Variants of a minibinder against a YhgA-like transposase

Target, a YhgA-like transposase from Gammaproteobacteria, possibly a single domain of it: MPDKDIIGKETIRRLAADIALYLLELPIDPDSPVILPTEHQRVEDRRADLVVQLREKGGEPFILHVEIQNNNDSTMAFRMLRYRTDILLAHPGLPLRQYLIYIGAEPLTVTSRIIW

Starting binder, 65 residues: MSLPMKKAMELVEIVKEARAKGKKRTRKDRVDINGEEYTVKIYIAVDEDGEFPLLENSISVDDDQ

This is the structural model for those sequences.
């Protein structure tokens, strides 16, 4: 029986395009995605969820970083900052856009703080 | 693939189906994914110019109530 957690590169590439187009509403070229390796973008031994090079139609390439979070982790803003430095060091010539997507079973808790 | 990535894949399919039917969704905040209700929020952590906007533009301070 195949392991249901095994996902091919083509599936991940298509998911990256679909996240950008449908969730983030970025007008990217759906044939542009190039999945970037993440073995060096780690915070507390967790790899970055999605790092992909994309291009908007008629535009220049950029890097999209997406973290998808399923709990109320107050440290995520700091984790995004750490991922940012790692990604910029690995890919210094490209603009980097970062998004956080929360998909959690619980309603979000109230916070009045700005998280860096 | 992580479990949060699998949920994102399922959410993408829900949005694709809604657009195919011509539906608009409000940006608030409870979505049924496979019979379970989830809160979905999307935050811009760094803007398109590479500026770090202090996340206040990307972070909800309250649920709608």
């Amino acid at each position: 029986m195949p392991d249901k957690d095994i996902i091919g590169k083509e599936t991940i590439r298509r998911l990256a395009a679909d996240i950008a187009l449908y969730l983030l509403e970025l007008p990217i070229d759906p044939d542009s995605p190039v999945i970037l390796p993440t073995e060096h973008q780690r915070v507390e031994d967790r790899r970055a969820d999605l790092v992909v090079q994309l291009r908007e139609k008629g535009g220049e390439p950029f890097i999209l970083h997406v973290e998808i979070q399923n709990n109320n982790d107050s440290t995520m803003a700091f984790r995004m900052l750490r991922y940012r430095t790692d990604i910029l060091l690995a890919h210094p010539g490209l603009p980097l856009r970062q998004y956080l997507i929360y998909i959690g079973a619980e309603p979000l808790t109230v916070t009045s703080r700005i998280i860096w | 693939m992580s479990l949060p990535m699998k949920k994102a894949m399922e959410l993408v399919e829900i949005v694709k189906e809604a657009r195919a039917k011509g539906k608009k969704r409000t940006r608030k905040d409870r979505v049924d994914i496979n019979g379970e209700e989830y809160t979905v929020k999307i935050y811009i952590a760094v803007d398109e110019d590479g500026e770090f906007p202090l996340l206040e533009n990307s972070i909800s301070v309250d649920d709608d109530q």

The site had two main parts. The binder's helix lay against target Leu15, Ile19, Tyr22, Leu23, Ile68 and Ile103, a largely hydrophobic surface bordered by Asp18 and Glu25. The binder's third strand paired with the target backbone from Gln98 to Gly104, while its fourth reached toward target Ile114. All structures and binding changes described here were computed, not measured. Each mutant was compared with the baseline, the best design up to that point.

Lys7Leu replaced a lysine in the binder's helix that rested against target Ile103. Binding-wise, the mutant was predicted to be improved, and it became the baseline. Leu7 kept that contact, probably giving the isoleucine a better partner than a charged residue. Elsewhere, binder Pro4 gained contacts with target Asp45, Arg46 and Arg47, while binder Met1, Met5 and Val40 lost some packing.

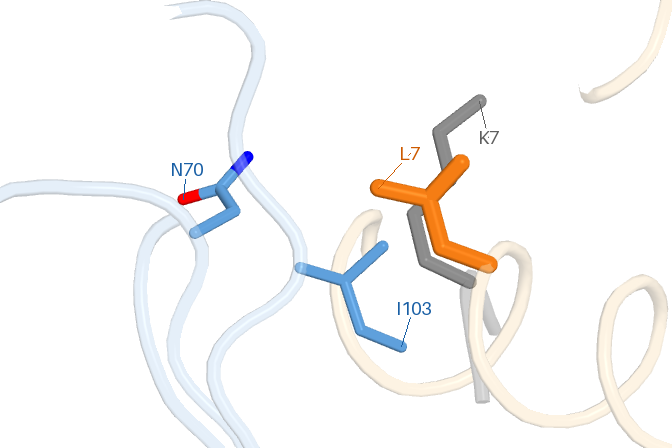
Lys7Leu, with the old side chain in gray, the new one in orange, and target Asn70 and Ile103 in blue. The close-ups each come from a single predicted structure, whose polar contacts are dashed; some don't hold up in repeat predictions, and the text doesn't count them.

Ala45Phe enlarged a third-strand residue that touched target Gln98 and shared a backbone hydrogen bond with it. The computed strength of binding persisted, and the baseline stood. Phe45 kept the bond and reached target Met80, Leu81 and Arg84. There was apparently room for a ring, but the added contacts brought no clear benefit.

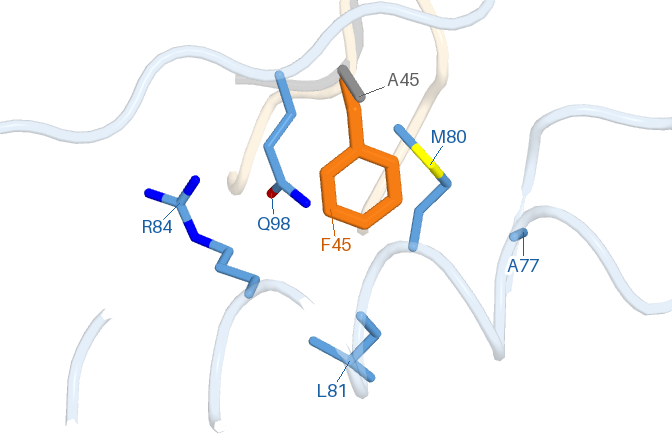
Ala45Phe with target Met80, Leu81, Arg84 and Gln98.

Arg30Lys altered a second-strand residue that only grazed target Ala105. The mutant was expected to bind about as well as the baseline and was not kept. Lys30 made no lasting contact with the target, suggesting a peripheral position.

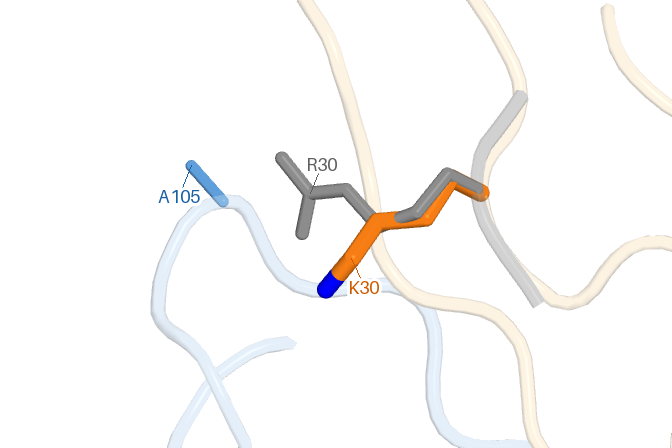
Arg30Lys with target Ala105.

Ala8Ile put a branched side chain in the helix where alanine met target Ile68. In the model, binding was essentially unchanged, so alanine stayed. Ile8 also reached target Ile19, Leu23 and Ile101, while binder Pro4 lost target Asp45. The extra packing may have been offset by isoleucine's weaker preference for helices.

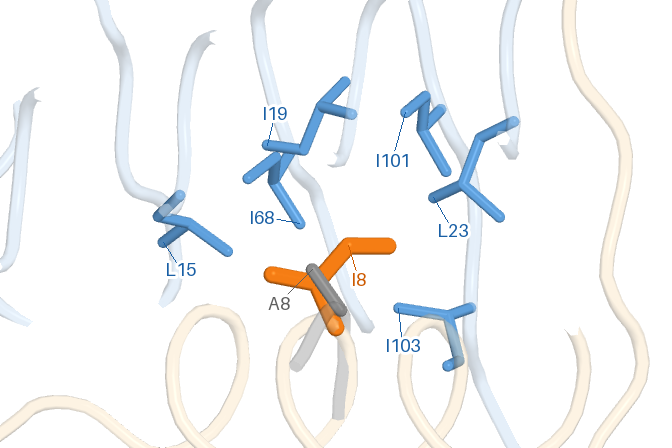
Ala8Ile among target Ile19, Leu23, Ile68 and Ile101.

Leu11Trp replaced a helix leucine that leaned on target Leu23. Predicted binding strength held level, and the mutation was set aside. Trp11 touched the same leucine, so the larger ring seemed to fit without finding a new partner.

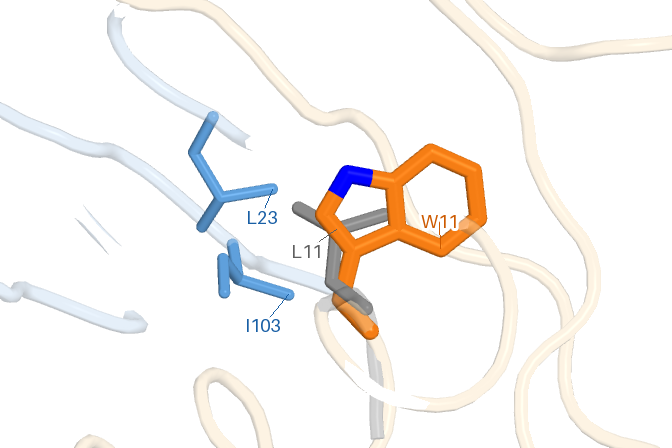
Leu11Trp with target Leu23 and Ile103.

Leu54Thr placed a small polar residue in the fourth strand, where leucine contacted target Ser112 and Ile114. The mutant was predicted to bind much like the baseline, which was retained. Thr54 had no stable target contact, implying that the leucine's packing contributed little in this background.

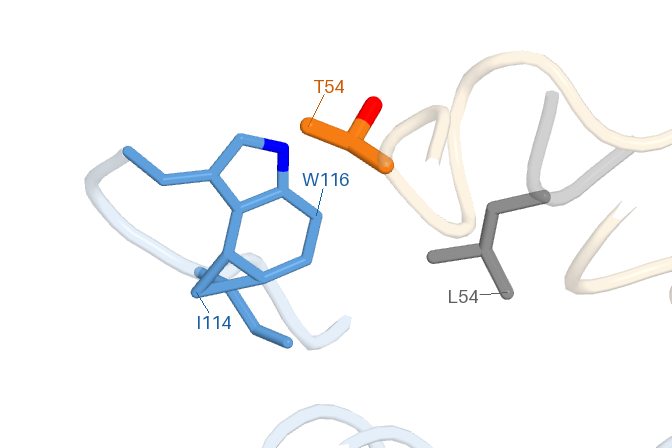
Leu54Thr with target Ile114 and Trp116, the old binder overlaid on the new pose.

Ile42Trp enlarged a third-strand residue seated against target Leu23 and Ile101. Modelled binding was impaired, and the mutation was dropped. Trp42 kept target Ile101 but traded Leu23 for Leu24 and Tyr99. The rigid indole may have been too bulky for this spot between the target's helix and sheet.

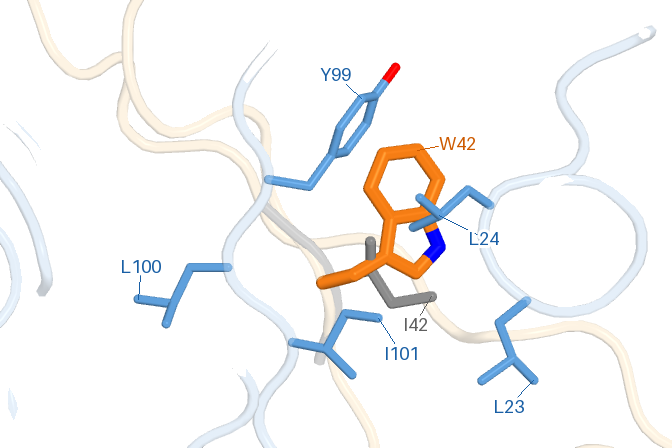
Ile42Trp with target Leu23, Leu24, Tyr99 and Ile101.

Tyr38Asp exchanged a third-strand ring lying on target Ile103 and Gly104 for a short acidic side chain. The predicted strength of binding shrank sharply, so tyrosine stayed. The mutant could not be placed reliably on the target, leaving its contacts unknown. Plausibly, it both removed aromatic packing and brought a charge to a nonpolar surface.

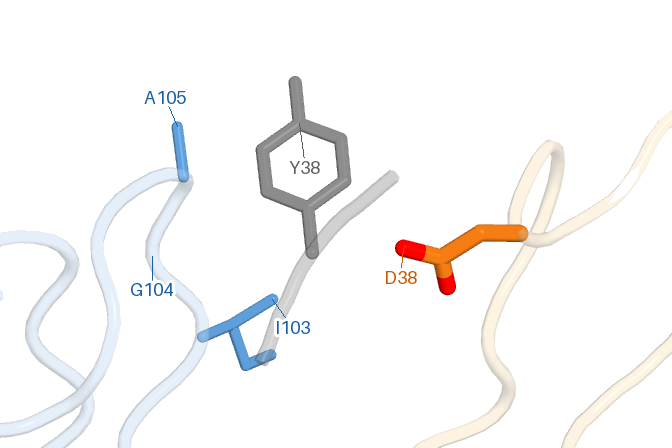
Tyr38Asp overlaid on the earlier design's pose, with target Ile103, Gly104 and Ala105.

Leu54Val shortened the leucine beside target Ser112 and Ile114 while keeping the position hydrophobic. This mutant was expected to bind about as avidly as the baseline and was not adopted. Val54 merely brushed target Ser112 and Arg113. As with threonine, giving up side-chain packing here appeared to cost little.

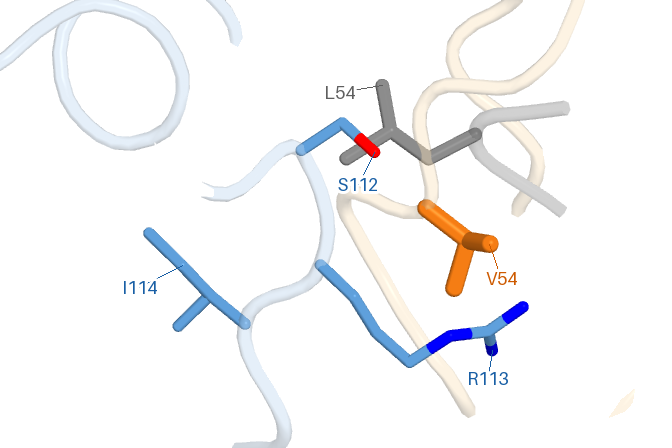
Leu54Val with target Ser112, Arg113 and Ile114.

Ile42Leu moved the branch point of the side chain touching target Leu23 and Ile101. Binding-wise, the mutant was computed to be about unchanged, and isoleucine remained. Leu42 met target Leu24 and Tyr99 instead, and binder Ser60 gained a hydrogen bond to target Glu25. Since leucine and tryptophan both lost target Leu23, size seemed the likelier cause of tryptophan's penalty.

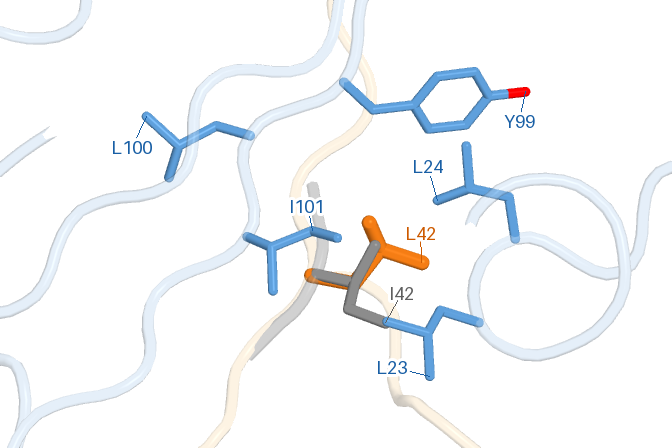
Ile42Leu with target Leu23, Leu24, Tyr99 and Ile101.

Leu11Ile reshaped the helix residue next to target Leu23. Modelled affinity stayed about the same, leaving the baseline in place. Ile11 contacted target Ile103 instead. Together with Leu11Trp, this suggested a position tolerant of different hydrophobic shapes.

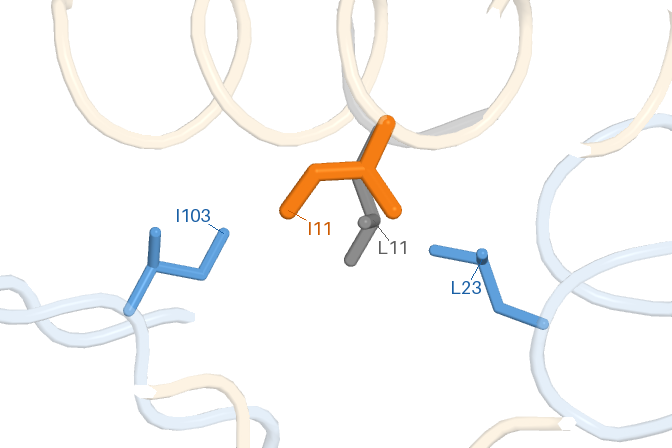
Leu11Ile with target Leu23 and Ile103.

Val12Lys introduced a long, positive side chain where the helix pressed on target Asp18, Ile19 and Leu23. The mutant was predicted to bind far less avidly than the baseline and was discarded. No trustworthy bound arrangement emerged. Burying a charge against the two hydrophobic residues probably cost more than any attraction to target Asp18 could repay.

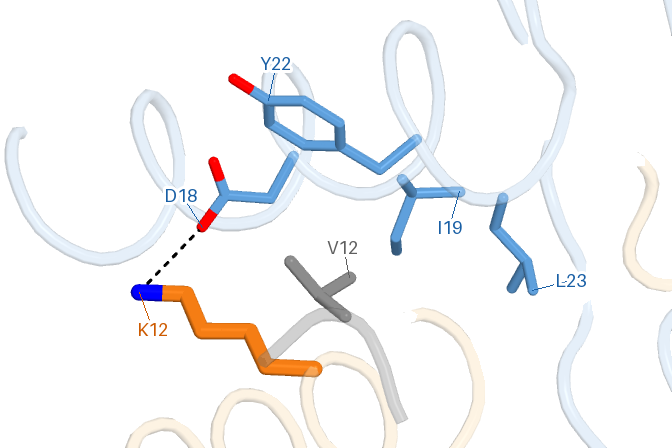
Val12Lys with target Asp18, Ile19, Tyr22 and Leu23.

Thr39Tyr changed a third-strand residue that touched target Tyr102 and made a backbone hydrogen bond with Gly104. Predicted binding improved, and the mutation joined Lys7Leu in the baseline. Tyr39 kept the bond but lay along target Ala105, Glu106 and Pro107. Covering this loop may explain the gain, since aromatic rings pack well on proline. Changes farther away could also have contributed: binder Phe52 gained target Ile114 and binder Leu54 gained target Met80, although binder Ile59 lost target Leu23.

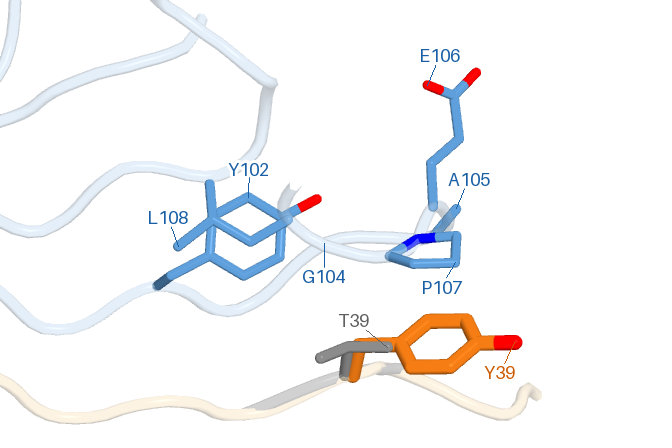
Thr39Tyr with target Tyr102, Gly104, Ala105, Glu106 and Pro107.

Pro4Ala replaced a proline near the start of the helix that contacted target Asp45, Arg46, Arg47 and Ile68. The expected strength of binding persisted, and proline was kept. Ala4 retained most of the packing, and both it and binder Leu3 formed backbone hydrogen bonds with target Asp45. Alanine has the backbone NH that proline lacks, but the new bonding may only have balanced the lost rigidity.

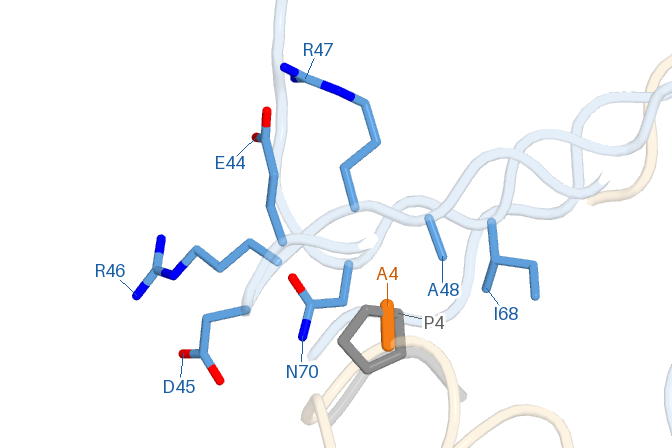
Pro4Ala with target Asp45, Arg46, Arg47 and Ile68.

Pro53Tyr replaced a fourth-strand proline resting on target Arg113. The mutant was predicted to bind more avidly than the baseline, and the mutation was carried forward with the earlier two. Tyr53 touched the same arginine, so the contacts alone did not explain the gain. Tyrosine generally suits a strand better than proline does and may have steadied this segment.

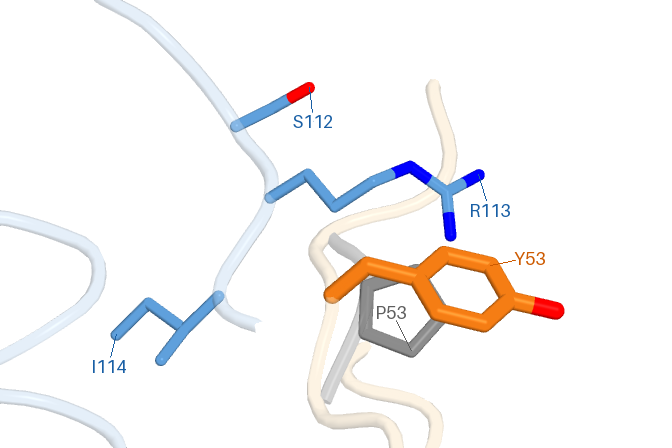
Pro53Tyr with target Ser112, Arg113 and Ile114.

Phe52Glu put an acid in the fourth strand, where phenylalanine nestled against target Met80, Leu81 and Arg84 and bonded through its backbone to Ile114. Binding-wise, the mutant was predicted to be impaired, and it was rejected. Glu52 kept the backbone bond, but its packing shifted to target Ile114 and Trp116. Losing the ring's cover of the target helix was the likely cost.

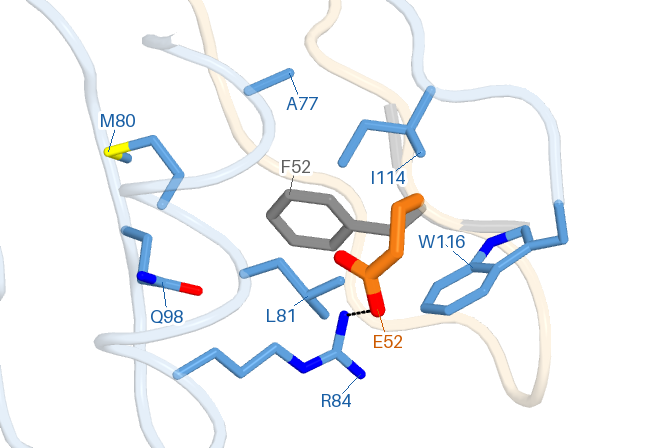
Phe52Glu with target Met80, Leu81, Arg84, Ile114 and Trp116.

The best design overall was Lys7Leu+Thr39Tyr+Pro53Tyr, predicted to bind far better than the starting binder.

Its sequence: MSLPMKLAMELVEIVKEARAKGKKRTRKDRVDINGEEYYVKIYIAVDEDGEFYLLENSISVDDDQ

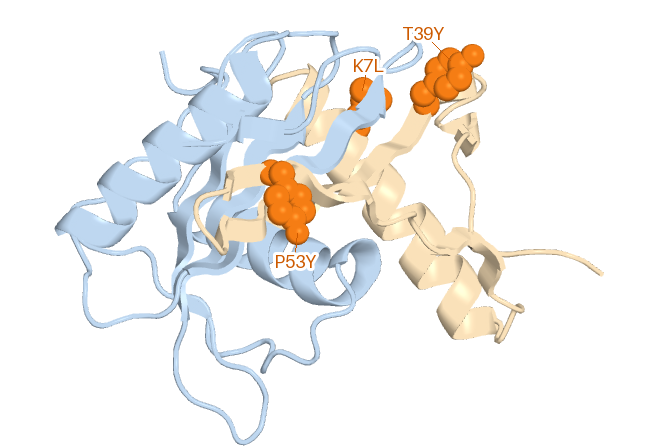
The whole final complex, with the target in pale blue, the binder in pale orange, and the side chains changed by Lys7Leu+Thr39Tyr+Pro53Tyr as orange spheres.

Against this target, the predictions favored a helix with a nonpolar face: leucine over lysine at binder position 7, compact valine at 12, and any of the hydrophobic residues tried at 11. In the best design, charges sat at the rim of that face, where binder Lys16 paired with target Asp18 and binder Arg19 and Arg25 with target Glu25, although no mutant tested those salt bridges.

They also favored strands that paired with the target backbone along Gln98 to Gly104 and Ser112 to Ile114, with aromatic residues at binder positions 38, 39, 52 and 53 and a medium aliphatic residue at 42. Extra bulk at binder positions 8, 11 and 45 brought no predicted gain, and smaller residues at 54 were tolerated when tried, before Thr39Tyr and Pro53Tyr. The changes to avoid, by these predictions, were tryptophan at 42, an acid in place of Phe52 and, above all, a charge in place of Val12 or Tyr38.